This site on the dual-action ribosomal maturation protein DarP, from Alteromonadaceae, poses a problem of mixed chemistry. Its helices display oily and aromatic side chains among acids, bases and amides, so a binder must cover the former without leaving the latter short of partners or water.

Target sequence: MDNNFEDSADELEYKSKTQLKNESSALQKLGEKLVSLSPQVLAKLPLDDELTDAIKLAQRINKRQEGWRRQLQFIGKLMRSRDVEPIELELAKMEGAHQQANQHFHKLEQWRDRLLQKGDSEVNMLLEEHAHLDRQKLRTLIRQANKQQKENKPPKAAREIFQYLKENLPQQ

Starting design, a minibinder of 65 residues in three helices: MDEMEKLLIEVLKALVEEYGGDLKKAFKQFQTQIKEYREKGNNISKSMADWYIELALKEVKKMAQ

Predicted structure:
Amino acid sequence: MDNNFEDSADELEYKSKTQLKNESSALQKLGEKLVSLSPQVLAKLPLDDELTDAIKLAQRINKRQEGWRRQLQFIGKLMRSRDVEPIELELAKMEGAHQQANQHFHKLEQWRDRLLQKGDSEVNMLLEEHAHLDRQKLRTLIRQANKQQKENKPPKAAREIFQYLKENLPQQ
Amino acid sequence: MDEMEKLLIEVLKALVEEYGGDLKKAFKQFQTQIKEYREKGNNISKSMADWYIELALKEVKKMAQ
């Protein structure tokens, strides 16, 4: 492992032309990200009033107009005069929460699909790992879901299997 | 409650405040935002959307008590 922290500290006081361009581009992309957020999500970020007002203005401007690009450039300027790390950290937390939820829901959908396809053998495997689940409820829902599919009815029981799994299997 | 669910409940509460406490309008807007987010090709399945809408409905019903 290469440990160059002392050399890196000296280098941090000098920035190449490429580093300055990359940092400006990153701030512009951050600005575009912030403008894409709903007002309710934006309100949870640690933004001061000036930056908040600038972002809200950009959200009202037609993206095909030249004024929209000028407003994004202004937002980038405002961000260069600030420490944006708290904003980036909060956005990273939100993205992480979203990714964890997606991974968990995907696993639950896979369990639901396997239960529907394989029946009792998959129920047994699920209960070996999660013994607190109700075997007869799962078997009843699986039979109902397969009947609904065969009869071309709305997949009510399949949705109920997913909801039961979501309520009773912890997110990891 | 996972972190995404906590975030979405805070979004719902902010919508309720924005609509002056009108729970029906806030819930309808929440449903619209979920639908639009999914239609834009973001990574949210029908199962996720259904779950979050049910969560929001339960929360609105608690607020109406």
């Amino acid at each position: 492992m290469d440990n160059n922290f002392e050399d890196s500290a000296d280098e941090l006081e000098y920035k190449s032309k490429t580093q300055l361009k990359n940092e400006s581009s990153a701030l512009q992309k951050l600005g575009e990200k912030l403008v894409s957020l709903s007002p309710q999500v934006l309100a949870k970020l640690p933004l001061d009033d000036e930056l908040t007002d600038a972002i809200k203005l950009a959200q009202r401007i037609n993206k095909r107009q030249e004024g929209w690009r000028r407003q994004l450039q202004f937002i980038g300027k405002l961000m260069r005069s600030r420490d944006v790390e708290p904003i980036e950290l909060e956005l990273a937390k939100m993205e992480g929460a979203h990714q964890q939820a997606n991974q968990h829901f995907h696993k639950l959908e896979q369990w639901r699909d396997r239960l529907l396809q394989k029946g009792d053998s998959e129920v047994n495997m699920l209960l070996e790992e999660h013994a607190h689940l109700d075997r007869q409820k799962l078997r009843t829902l699986i039979r109902q879901a397969n009947k609904q599919q065969k009869e071309n009815k709305p997949p009510k029981a399949a949705r109920e299997i997913f909801q039961y799994l979501k309520e009773n299997l912890p997110q990891q | 409650m996972d972190e995404m669910e906590k975030l979405l409940i805070e979004v719902l509460k902010a919508l309720v405040e924005e609509y002056g406490g009108d729970l029906k309008k806030a819930f309808k807007q929440f449903q619209t935002q979920i639908k639009e987010y999914r239609e834009k090709g973001n990574n949210i399945s029908k199962s996720m959307a259904d779950w979050y809408i049910e969560l929001a409905l339960k929360e609105v019903k608690k607020m109406a008590q």

All structures and binding outcomes here are computational estimates, and none has been measured. Each trial makes replacements in the best design so far, called the reference. Residues belong to the binder unless marked as the target's.

## Trial 1

Problem: Does V to N at position 11, with S to Q at 47, gain or lose affinity? V11 touches target Q40, while S47 hydrogen-bonds to target E109 and R112.

Solution: It loses much predicted affinity, and the reference stays. No reliable binding arrangement emerges, so contacts cannot show which replacement is responsible.

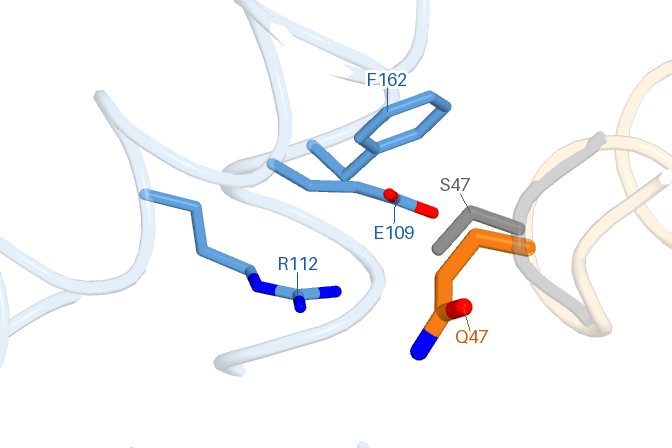
S to Q at position 47, overlaid on the earlier pose, with the old side chain gray, the new one orange and target E109, R112 and F162 blue. Throughout, dashed lines are the polar contacts of just the one model drawn; a bond that most other predictions lack is treated as absent in the text.

## Trial 2

Problem: What happens with V to A at position 11 and E to R at 18? Both old residues meet target Q40 from helix 1, E18 through a hydrogen bond.

Solution: Predicted binding decreases sharply, and the binder's placement becomes uncertain. An arginine side chain cannot accept a hydrogen bond as glutamate does, which may matter, though its effect is not isolated.

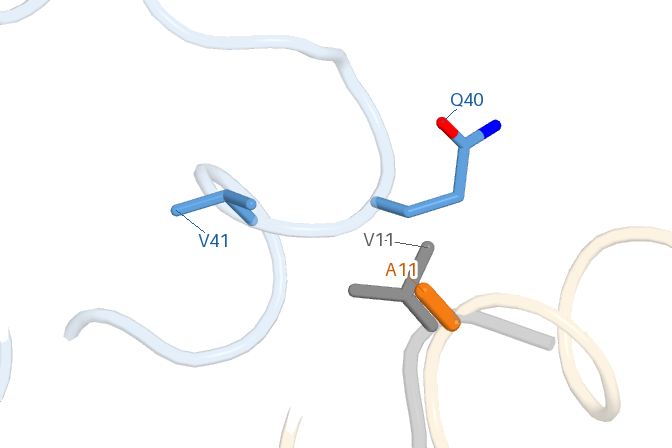
V to A at position 11, overlaid on the earlier pose beside target Q40 and V41.

## Trial 3

Problem: If only improvements qualify, does D to R at position 2 with E to V at 5? D2 touches target Q171, and E5 forms a salt bridge with target K166.

Solution: It doesn't; computed binding goes far down, with no dependable pose. Removing acids and adding a base near a target lysine plausibly spoils the charge match.

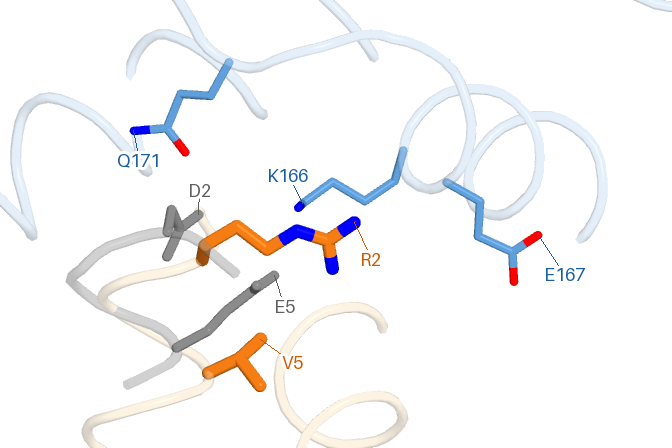
D to R at position 2 and E to V at 5, overlaid on the earlier pose near target K166, E167 and Q171.

## Trial 4

Problem: Is affinity gained or lost with V to F at position 11, Q to G at 33 and N to Q at 43? V11 touches target Q40, and Q33 hydrogen-bonds to it. Loop residue N43 makes backbone hydrogen bonds with target H98 and N102.

Solution: Predicted affinity is lost. F11 reaches target Q40, V41 and K44, but the hydrogen bonds at 33 and 43 disappear, as does that of E18. The added packing may not repay these polar losses.

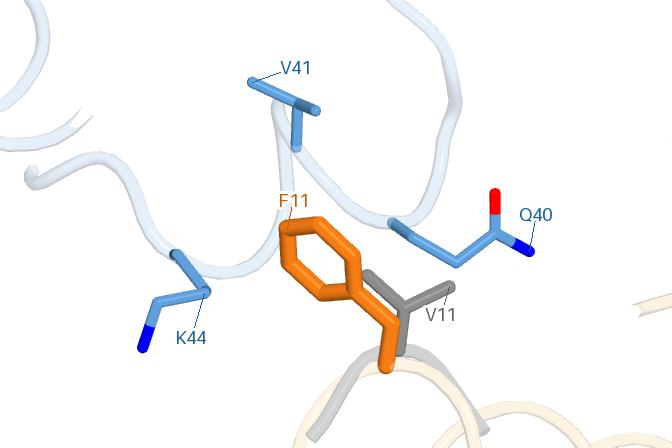
V to F at position 11, with target Q40, V41 and K44.

## Trial 5

Problem: How does binding respond to D to F at position 2, E to D at 3, S to D at 45 and Y to F at 52? D2 touches target Q171, E3 grazes target A97, S45 hydrogen-bonds to target E109, and Y52 rests against target F105.

Solution: Modelled binding decreases steeply, leaving no trustworthy complex. Repulsion between D45 and target E109 is one possible cause among several.

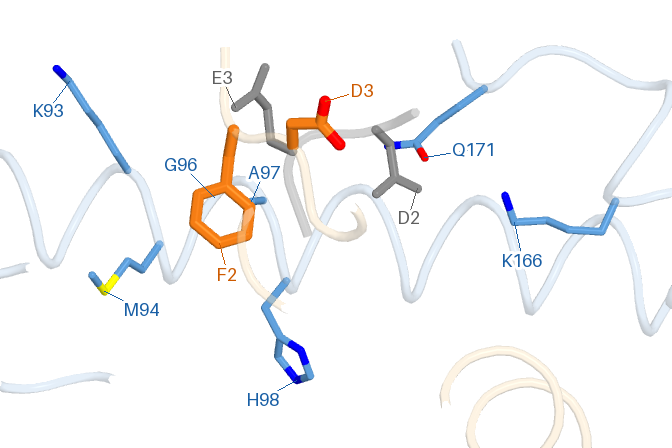
D to F at position 2 and E to D at 3, overlaid on the earlier pose near target A97, K166 and Q171.

## Trial 6

Problem: Does E to D at position 10, with Q to V at 33 and M to Y at 48, qualify as an improvement? E10 touches target K44, Q33 hydrogen-bonds to target Q40, and M48 nestles among target A101, N102 and F105.

Solution: It doesn't; predicted binding falls greatly, and no pose is convincing. Valine lacks glutamine's amide, and a rigid tyrosine may fit poorly where flexible methionine sits.

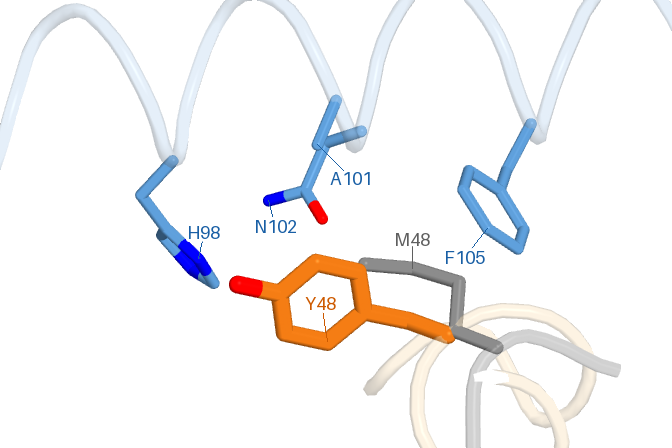
M to Y at position 48, overlaid on the earlier pose among target H98, A101, N102 and F105.

## Trial 7

Problem: Does affinity rise or fall with L to F at position 7, K to L at 35 and S to D at 47? L7 lies against target K44 and M94, K35 has no lasting target contact, and S47 hydrogen-bonds to target E109 and R112.

Solution: Predicted affinity rises, and this becomes the reference. F7 also reaches target V41, while L35 stays off the interface. D47 forms a salt bridge with target R112, despite the like charge of target E109 nearby. Broader packing and the new charge pair probably help, but their shares are unknown.

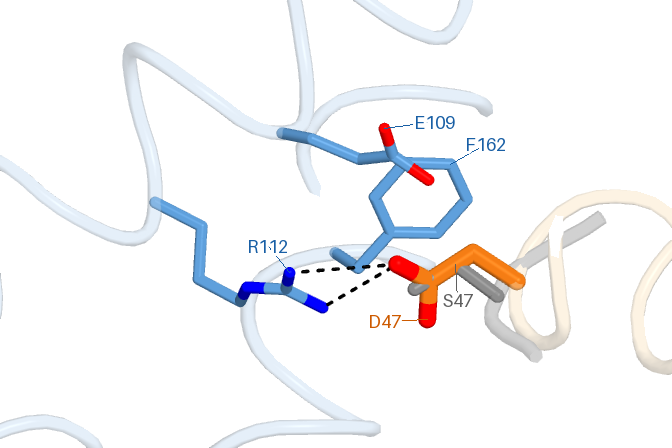
S to D at position 47, with target E109, R112 and F162.

## Trial 8

Problem: What follows from Y to H at position 37 and Y to E at 52? Y37 touches and hydrogen-bonds to target H98, and Y52 lies against target F105.

Solution: Computed binding decreases greatly, without a credible pose. A charged glutamate is probably a poor neighbor for the target's phenyl ring, although H37 may contribute.

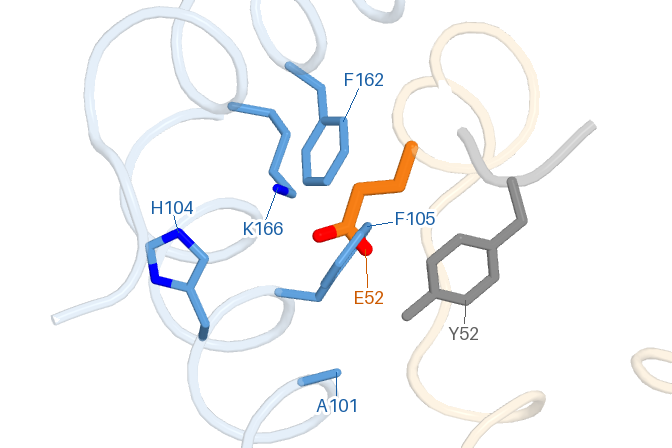
Y to E at position 52, overlaid on the earlier pose near target A101, F105 and F162.

## Trial 9

Problem: Does Y to Q at position 37 with N to Y at 43 count as an improvement? Y37 hydrogen-bonds to target H98, and N43 makes backbone hydrogen bonds with target H98 and N102.

Solution: It doesn't; predicted binding is about flat, and the reference stays. Q37 lets go of the target. Y43 loses the bond to target N102 but keeps the one to target H98 and leans against that residue. Either this compensates or the lost contacts matter little.

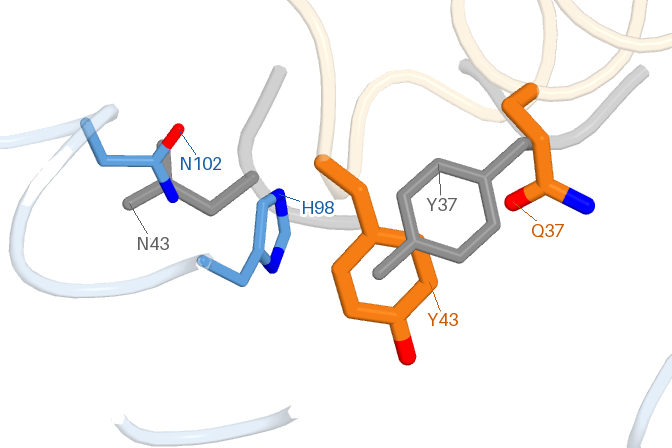
N to Y at position 43 and Y to Q at 37, with target H98 and N102.

## Trial 10

Problem: Do M to Y at position 4 and M to F at 48 gain or lose affinity? M4 contacts target A97, H98 and A101, while M48 contacts target A101, N102 and F105.

Solution: They lose a great deal of predicted affinity, and the docking is unreliable. Flexible methionines may follow this target helix better than bulky rings, though neither replacement is tested alone.

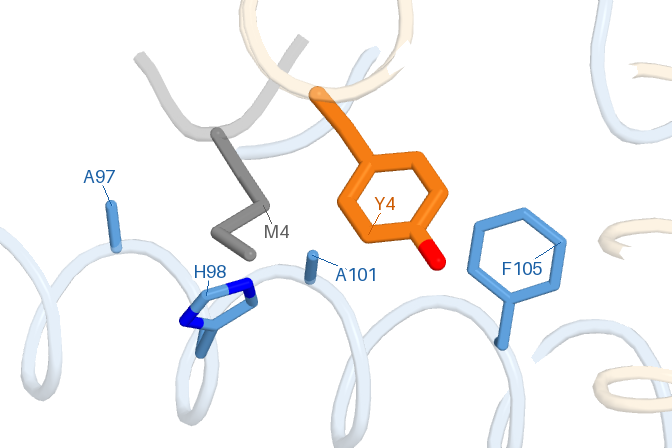
M to Y at position 4, with target A97, H98, A101 and F105.

## Trial 11

Problem: What happens with E to Q at position 18, D to Y at 47 and D to L at 50? E18 hydrogen-bonds to target Q40. D47 and D50 form salt bridges with target R112 and R159, respectively.

Solution: Predicted binding decreases sharply. The binder shifts, putting Y47 and L50 on another patch around target L20 and E23, and Q18 has no stable partner. Losing the salt bridges plausibly releases helix 3 from its site.

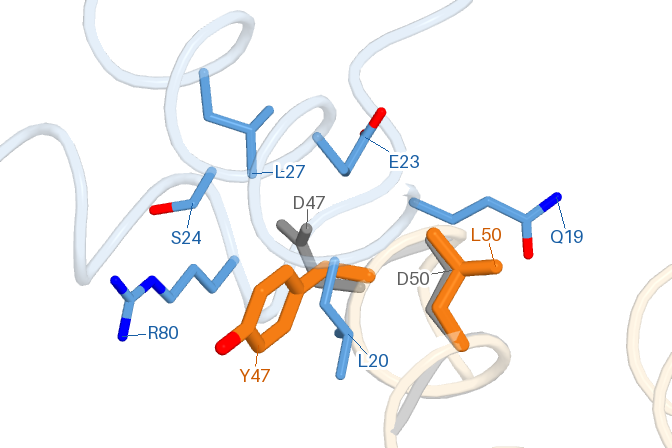
D to Y at position 47 and D to L at 50, with the old binder overlaid on the new pose near target Q19, L20, E23, L27 and R80.

## Trial 12

Problem: Do E to L at position 3, A to S at 14 and D to Y at 47 make the cut? E3 grazes target A97, A14 touches target Q40, and D47 pairs with target R112.

Solution: They don't; modelled binding goes far down, with no settled pose. Y47 again accompanies a large loss, suggesting that the target arginine prefers aspartate, though other replacements cloud both trials.

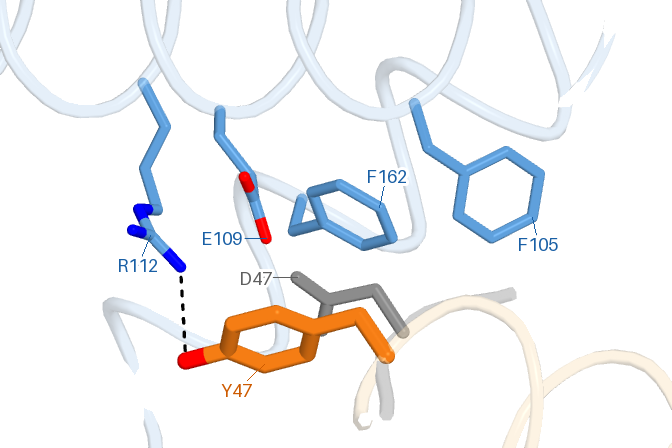
D to Y at position 47, with target F105, E109, R112 and F162.

## Trial 13

Problem: Is affinity gained or lost with D to S at position 2, E to P at 3, L to I at 15 and E to D at 18? D2 touches target Q171, and E3 grazes target A97. L15 touches target Q40, to which E18 hydrogen-bonds.

Solution: Predicted affinity is gained, making this the reference. I15 and D18 preserve those interactions, while S2 and P3 only brush the target. V11 and Y37 lose their packing against target Q40 and H98, respectively. The contacts do not explain the gain; serine and proline may help start helix 1.

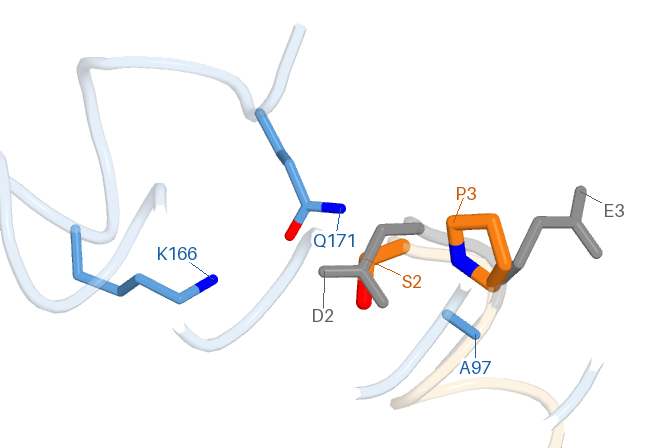
D to S at position 2 and E to P at 3, with target A97, K166 and Q171.

## Trial 14

Problem: How does binding respond to P to E at position 3, A to S at 14, K to R at 28 and Q to E at 33? P3 brushes target A97 and Q171, and K28 has no regular target partner. A14 touches target Q40, and Q33 hydrogen-bonds to it.

Solution: Computed binding decreases steeply, and the placement is doubtful. S14 adds polarity and E33 removes a hydrogen-bond donor, so either might disturb the fit around target Q40.

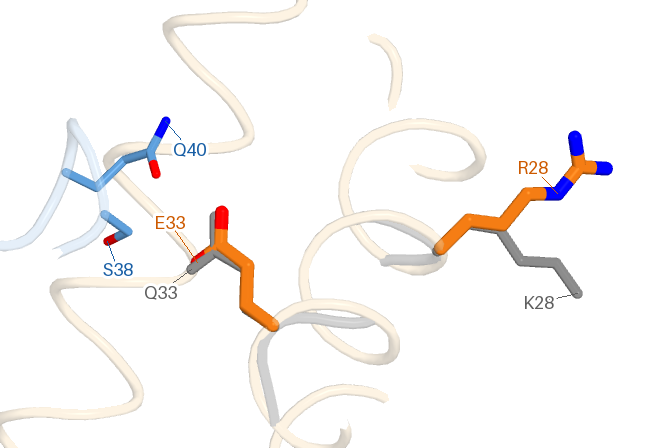
Q to E at position 33 and K to R at 28, overlaid on the earlier pose with target S38 and Q40.

## Trial 15

Problem: Does T to R at position 32 with Y to A at 37 qualify as an improvement? Both lie in helix 2, where T32 makes no lasting target contact and Y37 now only grazes target H98.

Solution: It qualifies; predicted binding goes up, and this becomes the reference. Neither new residue holds the target, and D50 loses its salt bridge with target R159. The contacts leave this gain unexplained.

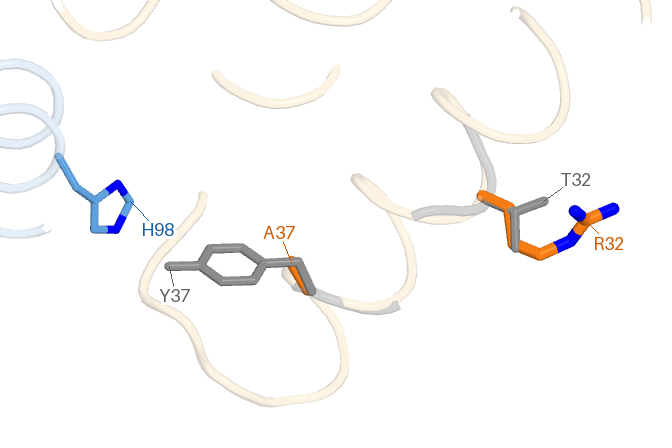
Y to A at position 37 and T to R at 32, with target H98.

## Trial 16

Problem: Does affinity rise or fall with Q to F at position 33 and W to Y at 51? Q33 hydrogen-bonds to target Q40, and W51 spans target F105, Q163, K166 and E167.

Solution: Predicted affinity falls greatly. Y51 retains only target F105 and K166. F33 meets target S38, Q40 and V41, but the hydrogen bonds from positions 33 and 18 vanish. These losses seem to outweigh the gains, including a salt bridge between K58 and target E167.

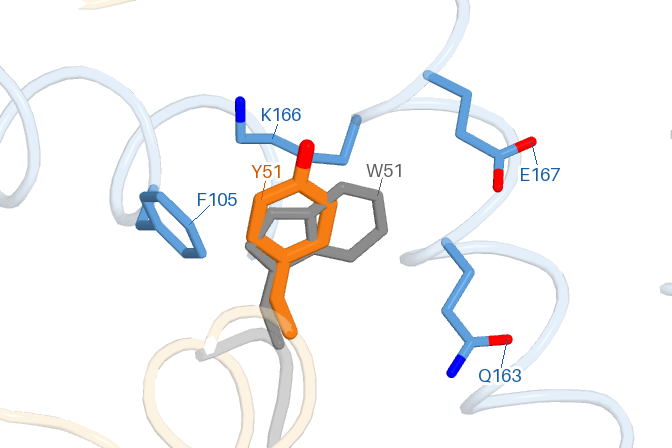
W to Y at position 51, with target F105, Q163, K166 and E167.

## Trial 17

Problem: What happens with A to V at position 14, N to H at 43, I to V at 44 and D to E at 47? A14 touches target Q40, and N43 makes backbone hydrogen bonds with target H98 and N102. I44 grazes target H98, and D47 pairs with target R112.

Solution: Modelled binding decreases sharply. E47 keeps the salt bridge, but the pose shifts, H43 lacks the bond to target N102, and W51 leaves target Q163 and E167. Larger side chains at 14, 43 or 47 may push the binder out of register.

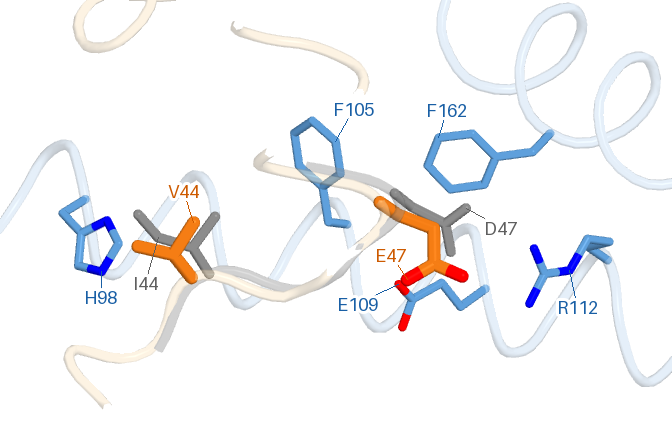
D to E at position 47 and I to V at 44, with target H98, F105, E109, R112 and F162.

## What the predictions favor

The best design comes from trial 15 and also carries the replacements of trials 7 and 13. It is predicted to bind far better than the start, with a confidently modelled interface.

Final sequence: MSPMEKFLIEVLKAIVEDYGGDLKKAFKQFQRQILEAREKGNNISKDMADWYIELALKEVKKMAQ

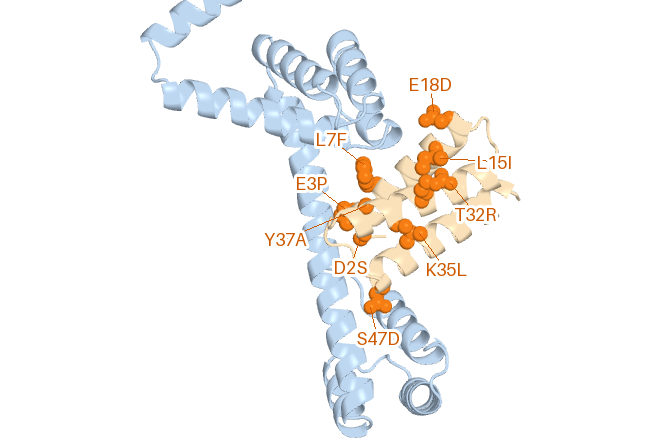
The final complex, with the target pale blue, the binder pale orange and side chains that differ from the start as orange spheres.

Because replacements always come in groups, the preferences of single positions are inferences. For packing, the predictions favor flexible methionines at 4 and 48 around target A101, phenylalanine at 7 against target V41, K44 and M94, and the broad rings of W51 and Y52 against target F105.

Around target Q40, they favor hydrogen bonds from an acid at 18 and glutamine at 33, beside small A14 and aliphatic I15. In the loop, N42 and N43 make backbone hydrogen bonds with target H98, N43 also reaches target N102, and the neutral hydroxyl of S45 suits target E109. Glutamate at 5 and aspartate at 47 complement target K166 and R112, respectively. Position 37 appears not to need its ring.

The predictions discourage combinations that put rings at 4 or 48, shrink W51, place acids at 45 or 52, enlarge residues 14 or 47, or remove the acid at 5 or the amide at 33. They also weigh against adding aromatic contact at the expense of the hydrogen bonds to target Q40.